The target is a thiol reductase thioredoxin from Flavobacteriales.

Target sequence: MFVEANADDLKTKIEEHQKVMVQYGATWCGNCKITKPKFKRFSREHEDILFIYVDAEKYPESRQLANVSNLPTFASFKNGKLVEEAQGNKIETIEQVLNAIASN

Starting nanobody, numbered sequentially along the chain: QVQLVESGGGSVQAGGSLRLSCAASGSISSFNTLAWFRQAPGKGREGVAVIFDGETTYDAVKGRFTISQDNAKNTLYLQMNSLKPEDTAMYYCAALKISPDGEGQGYSLKDFYWGQGTQVTVSS

All structures and effects on binding described here are computational predictions, not measurements.

## Design 1: T33E

The starting nanobody is the first template. Its Thr33, in CDR1, only grazes the target's Trp28. What is modeled here is T33E, and it appears to leave binding essentially unaffected.

Glu33 reaches far enough to hydrogen-bond to the backbone of target Gly30, as binder Tyr107 now does too. Binder Phe52 gains contact with target Ile34, and a backbone hydrogen bond to target Asn89 passes from binder Pro100 to Gly104. The cost of stripping water from a carboxylate may offset these gains. The template stays as it is.

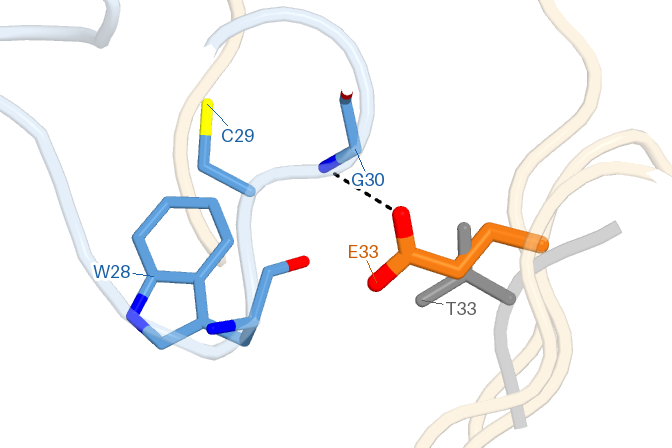
T33E near target Trp28, Cys29 and Gly30, with the old side chain in gray, the new one in orange and the target's residues in blue. These views use one predicted model apiece and draw its polar contacts as dashes; only those that persist from model to model count as bonds in the text.

## Design 2: V50L+F52L+T57N

All three mutations lie in CDR2, where Val50 rests against target Trp28, Phe52 against Gly30 and Thr57 against Lys33. V50L+F52L+T57N is expected to lower affinity sharply.

No reliable binding pose emerges. Glycine has no side chain, so target Gly30 exposes a stretch of backbone that a flat ring may cover better than a branched leucine. The other two mutations could equally be responsible, and all three are dropped.

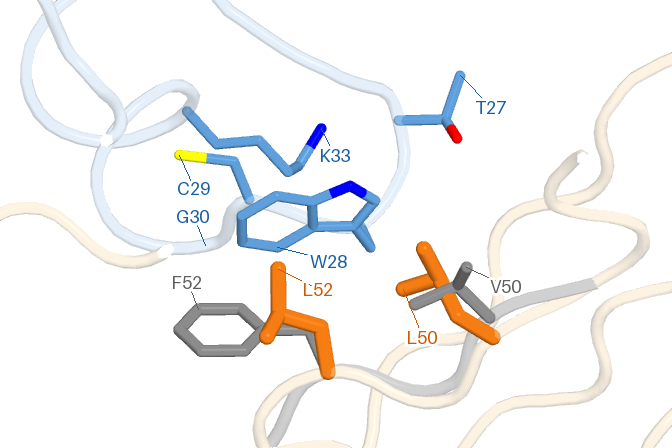
V50L and F52L laid onto the template's pose, near target Trp28, Gly30 and Lys33.

## Design 3: L109F+F112V

In CDR3, Leu109 contacts target Trp28 and Glu57, and Phe112 also leans on Trp28. Judged against the template, the L109F+F112V variant's predicted hold on the target is far looser.

The variant cannot be placed on the target with confidence. Both positions remain hydrophobic, but one side chain grows while the other shrinks. This suggests that the pocket for the target's tryptophan depends on shape as well as greasiness. The template is retained.

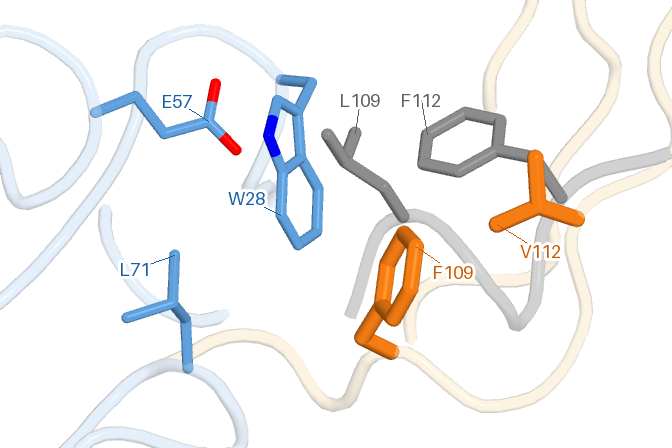
L109F+F112V laid onto the template's pose, near target Trp28, Glu57 and Leu71.

## Design 4: D111S

Binder Asp111, in CDR3, makes no lasting contact with the target. Versus the template, the D111S variant is probably a much weaker binder.

Its pose is uncertain, and the contacts do not explain why. Aspartate often braces loops through internal hydrogen bonds or salt bridges, so Asp111 may hold CDR3 in the shape that presents its neighbors Leu109 and Phe112 to the target. Asp111 stays.

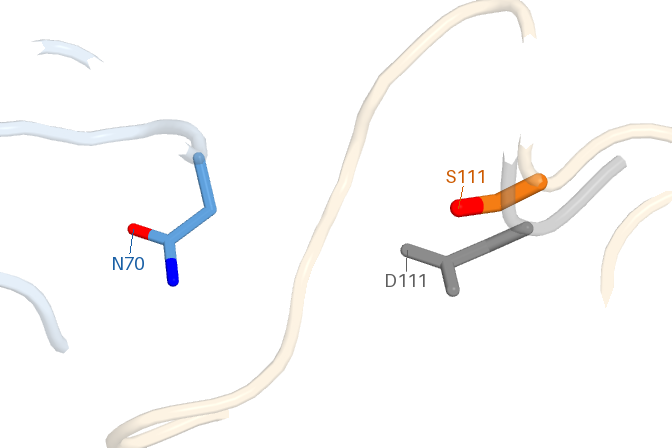
D111S, with target Asn70.

## Design 5: F52D+E103S+L109P

Binder Phe52 covers target Gly30, Glu103 in CDR3 brushes target Lys90, and Leu109 touches target Trp28 and Glu57. Compared with the template, F52D+E103S+L109P is predicted to produce far looser binding.

No dependable complex is obtained. Aspartate puts a charge where a ring lay against the target, serine gives up a charge near a lysine, and proline constrains the CDR3 backbone while removing leucine's reach. Any of these could matter, and none is kept.

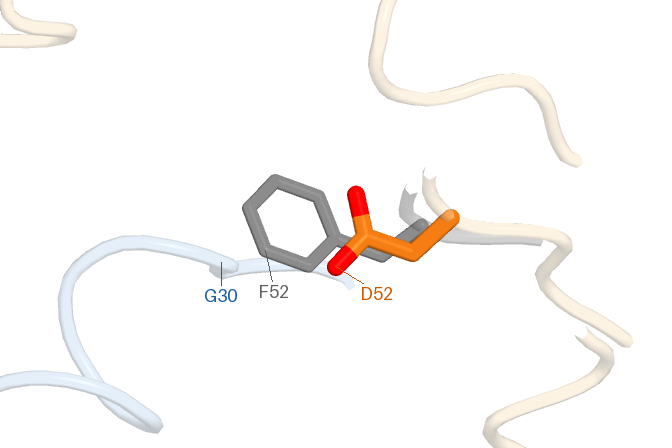
F52D laid onto the template's pose, beside target Gly30.

## Design 6: D111S+F112W

This design pairs the serine at Asp111, which has no steady partner on the target, with a larger ring at Phe112, which contacts target Trp28. My guess from the prediction is that D111S+F112W greatly weakens binding.

Again the pose is unresolved. D111S alone has the same effect, so the result says little about tryptophan at 112, except that it does not rescue the serine. The template is unchanged.

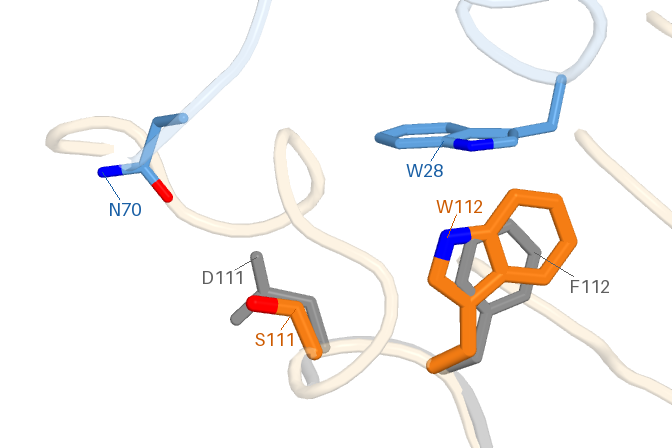
D111S+F112W laid onto the template's pose, near target Trp28 and Asn70.

## Design 7: I98T+L109G

In CDR3, Ile98 lies against target Asn31, and Leu109 against Trp28 and Glu57. The modeled I98T+L109G pair appears to impair binding severely.

The variant finds no convincing position on the target. Both mutations remove nonpolar surface, and glycine may also loosen the loop. A less complete enclosure of target Trp28 is a plausible cause, though the two effects cannot be separated. Neither mutation is carried forward.

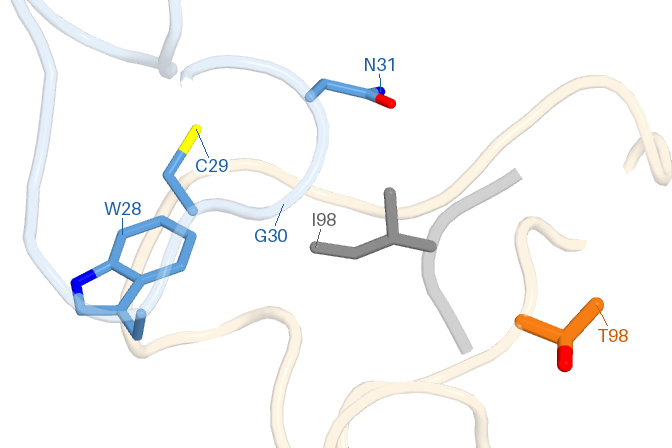
I98T laid onto the template's pose, near target Trp28, Cys29, Gly30 and Asn31.

## Design 8: T33E+F52Y+T57Y

Binder Thr33 makes glancing contact with target Trp28, while Phe52 sits on Gly30 and Thr57 on Lys33. T33E+F52Y+T57Y is expected to raise affinity for the target.

The pose shifts. Tyr52 covers target Gly30 and Ile34 and hydrogen-bonds to Asn31, while Tyr57 makes no consistent contact. Glu33 bonds to the backbone of target Gly30, and binder Tyr107 to the backbones of both Gly30 and Asn31. The backbone bond to target Asn89 again moves from binder Pro100 to Gly104.

Much of this also appears with T33E alone, without a predicted gain. The bonds to target Asn31 are new, which makes Tyr52 an attractive explanation: it keeps the flat ring and adds a hydroxyl beside a polar amide. No variant isolates it, however. All three mutations enter the new template.

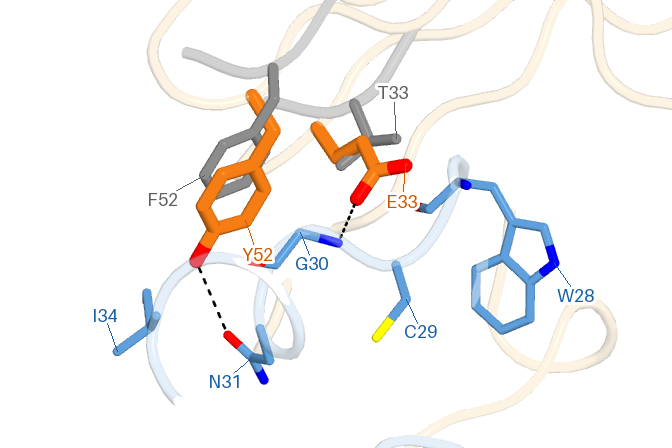
F52Y and T33E near target Trp28, Gly30, Asn31 and Ile34.

## Design 9: V50W+S108D

In the new template, Val50 touches target Trp28, and Ser108 in CDR3 touches target Asn70. Against this template, the V50W+S108D variant's computed grip is far looser.

No trustworthy pose is found. A bulky indole at 50 may take up the room that the target's own tryptophan needs, and aspartate at 108 may bring a poorly compensated charge into the interface. Both are discarded.

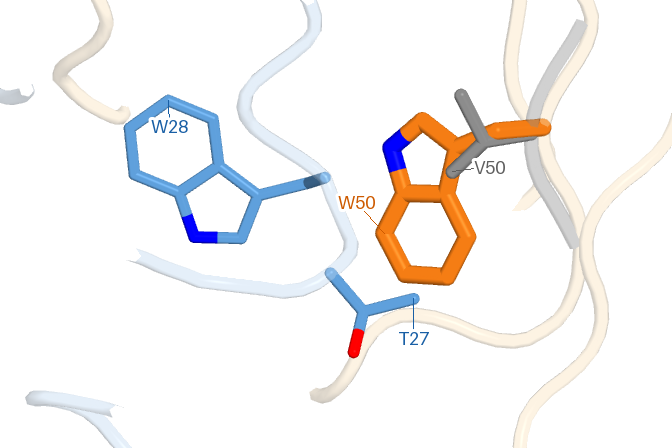
V50W laid onto the template's pose, near target Thr27 and Trp28.

## Design 10: G104E

Binder Gly104, in CDR3, shares a backbone-to-backbone hydrogen bond with target Asn89. Versus the template, the G104E variant is probably about as good a binder.

Glu104 lies along target Lys90 and forms a salt bridge with it, while the backbone bond to Asn89 passes to binder Glu103. Binder Asp59 gains a salt bridge to target Lys58, and the backbone of Gln105 bonds to target Asn70, but Val50 loses contact with target Trp28. Exposed salt bridges often yield little because water competes for the charges, and the lost packing may cancel the rest. The template keeps Gly104.

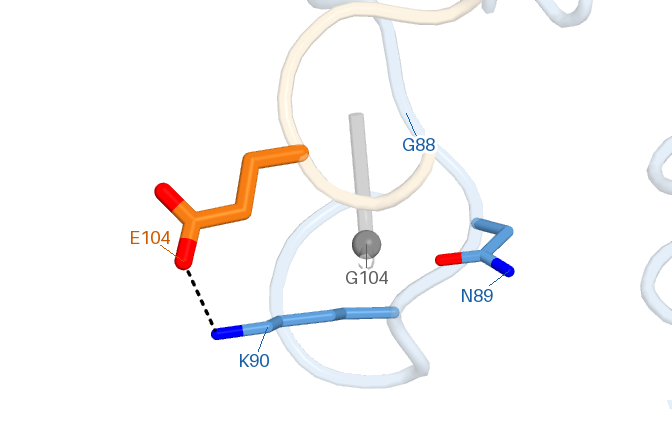
G104E beside target Gly88, Asn89 and Lys90.

## Design 11: Y52W+G104D+L109F

Binder Tyr52 covers target Gly30 and Ile34 and hydrogen-bonds to Asn31. Gly104 bonds to the backbone of target Asn89, and Leu109 contacts target Trp28. Relative to the template, Y52W+G104D+L109F gives looser predicted binding.

Trp52 spreads over target Gly30, Asn31 and Ile34 but lacks the hydrogen bond, and binder Tyr57 now touches Gly30. Asp104 forms a salt bridge with target Lys90, Glu103 takes over the bond to Asn89, and Phe109 still meets Trp28. The missing hydroxyl at 52 or a poorer fit at 109 may outweigh the new contacts. The template stands.

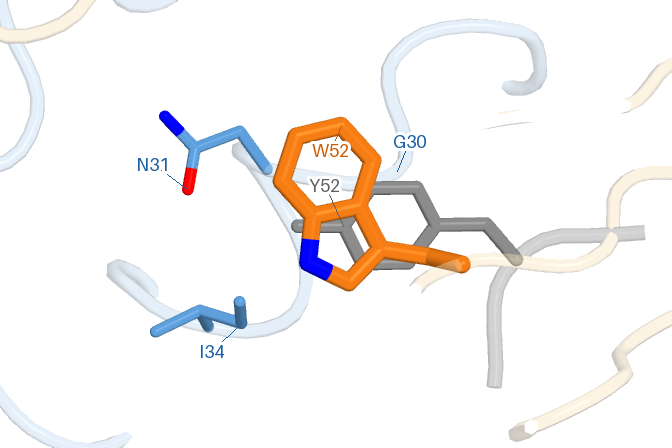
Y52W near target Gly30, Asn31 and Ile34.

## Design 12: Y52R+G104A

These mutations replace Tyr52, which faces target Gly30, Asn31 and Ile34, and Gly104, the backbone partner of target Asn89. My reading of the prediction is that Y52R+G104A weakens binding drastically.

The complex can no longer be modeled with confidence. Position 104 accommodates the larger glutamate, so alanine's bulk is an unlikely cause. Suspicion falls more on Arg52, which puts a flexible, positive side chain on a partly nonpolar patch near target Lys33, although it is not tested alone. Neither mutation is kept.

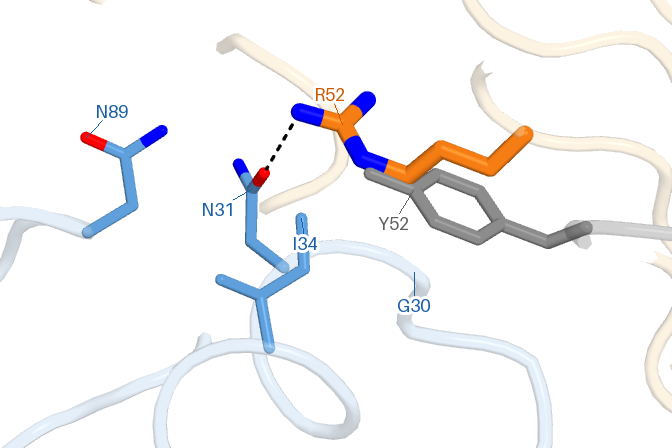
Y52R near target Gly30, Asn31, Ile34 and Asn89.

## Design 13: Y58L

Tyr58, in CDR2, touches target Thr27 in the starting design but has no stable target contact in the current template. In the model, Y58L appears to impair binding.

Leu58 just reaches target Thr27, and the backbone of binder Asp53 gains a hydrogen bond to target Lys33. These contacts do not account for the decline; the tyrosine may help support CDR2. Tyr58 remains.

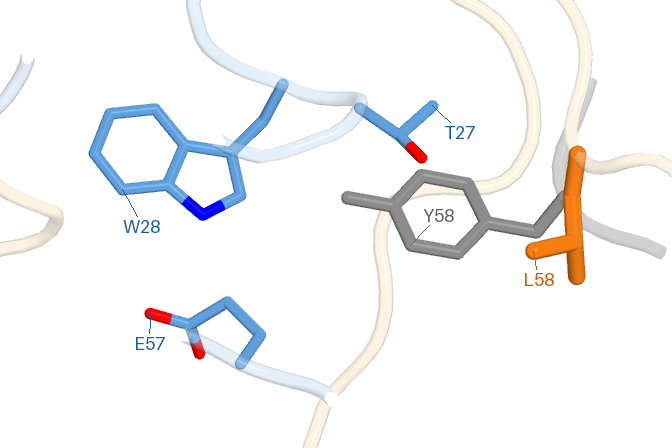
Y58L near target Thr27, Trp28 and Glu57.

## Design 14: E103L+G104E

Binder Glu103 only skims target Lys90, and Gly104 bonds to the backbone of target Asn89. E103L+G104E is expected to increase affinity.

The backbone of Leu103 hydrogen-bonds to target Asn31. Glu104 keeps the backbone bond to Asn89, lies against both Asn89 and Lys90, and forms a salt bridge with the lysine. Since G104E alone is about neutral, E103L makes the difference in this pairing, though its effect by itself is unknown. Removing one of two adjacent negative charges may let the loop settle with Glu104 making both interactions at once. Both mutations join the template.

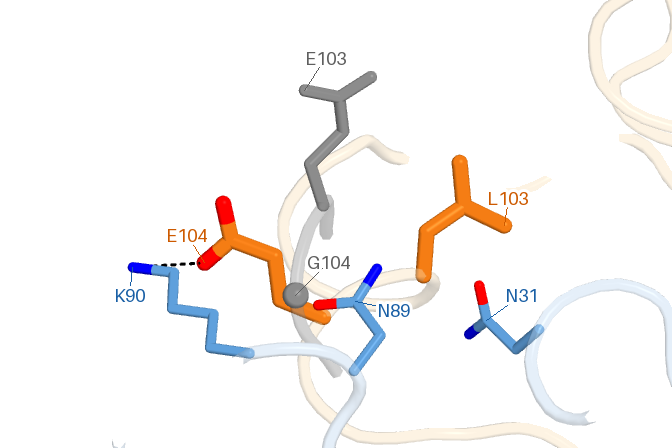
E103L+G104E near target Asn31, Asn89 and Lys90.

## Design 15: D111S

D111S is now made in the updated template, where Asp111 still has no persistent target contact. Judged against this template, the variant's predicted hold is much looser.

The pose once more becomes unreliable. Seeing this in two backgrounds strengthens the inference that Asp111 has a structural job within the binder, one that added contacts elsewhere cannot replace. The aspartate is retained.

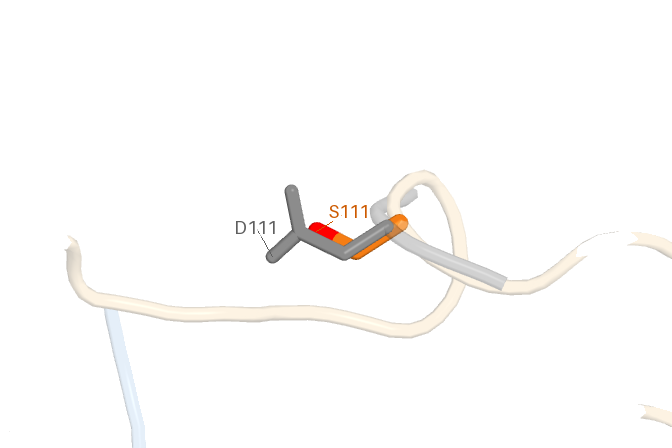
D111S laid onto the template's pose, with no target residue close enough to draw.

## Design 16: G102R

Gly102, in CDR3, has no regular contact with the target. Versus the template, the G102R variant is probably the stronger binder.

Arg102 has no steady contact either, so the interface offers no direct explanation. Replacing glycine may restrict the loop's motion, or the positive charge may balance the binder's nearby Asp101 and Glu104. The mutation is kept.

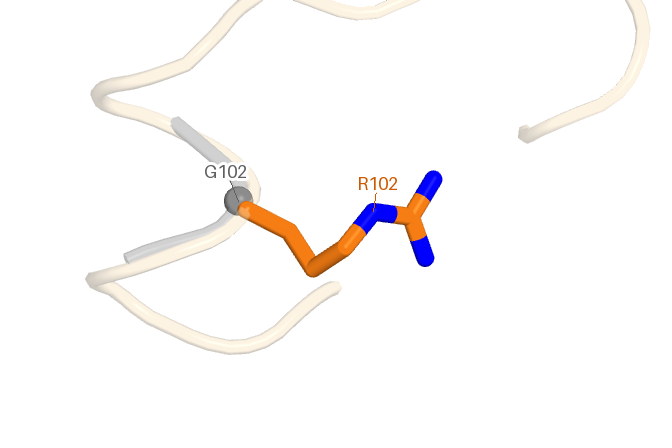
G102R, with no target residue close enough to draw.

## What the predictions favor

The best design overall is design 16, which carries T33E+F52Y+T57Y+G102R+E103L+G104E. It has a confidently modeled interface and is predicted to bind far better than the starting nanobody.

Final sequence: QVQLVESGGGSVQAGGSLRLSCAASGSISSFNELAWFRQAPGKGREGVAVIYDGETYYDAVKGRFTISQDNAKNTLYLQMNSLKPEDTAMYYCAALKISPDRLEQGYSLKDFYWGQGTQVTVSS

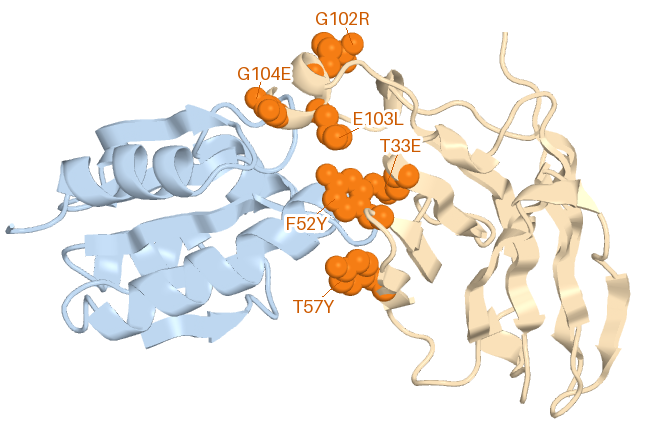
The final complex, with the target in pale blue, the binder in pale orange and the side chains that differ from the start as orange spheres.

The predictions favor a fitted hydrophobic pocket around target Trp28, built from binder Phe37, Val50, Tyr107, Leu109 and Phe112. Every design that alters this pocket is predicted to bind worse, although each carries several mutations. Tyr107 also ties the binder to the backbone of target Gly30, Asn31 and Leu71.

At the target helix bearing Gly30, Asn31 and Ile34, the favored combination is a ring with a hydrogen-bonding group at binder position 52 and a glutamate at 33 that reaches the Gly30 backbone. At the edges of the final interface, binder Tyr57 meets target Lys33, and Gly47 and Asp59 meet target Thr27.

At the target's Asn89 and Lys90 loop, the models favor a backbone hydrogen bond together with a salt bridge from binder Glu104, with uncharged Leu103 beside it. Arginine is preferred to glycine at binder position 102, for reasons that remain unclear.

The predictions argue against resizing the pocket residues, putting a charged or nonaromatic side chain at 52, or counting on a salt bridge alone. They also caution against treating residues without steady contacts as free to change: binder Tyr58 and especially Asp111 are best left in place.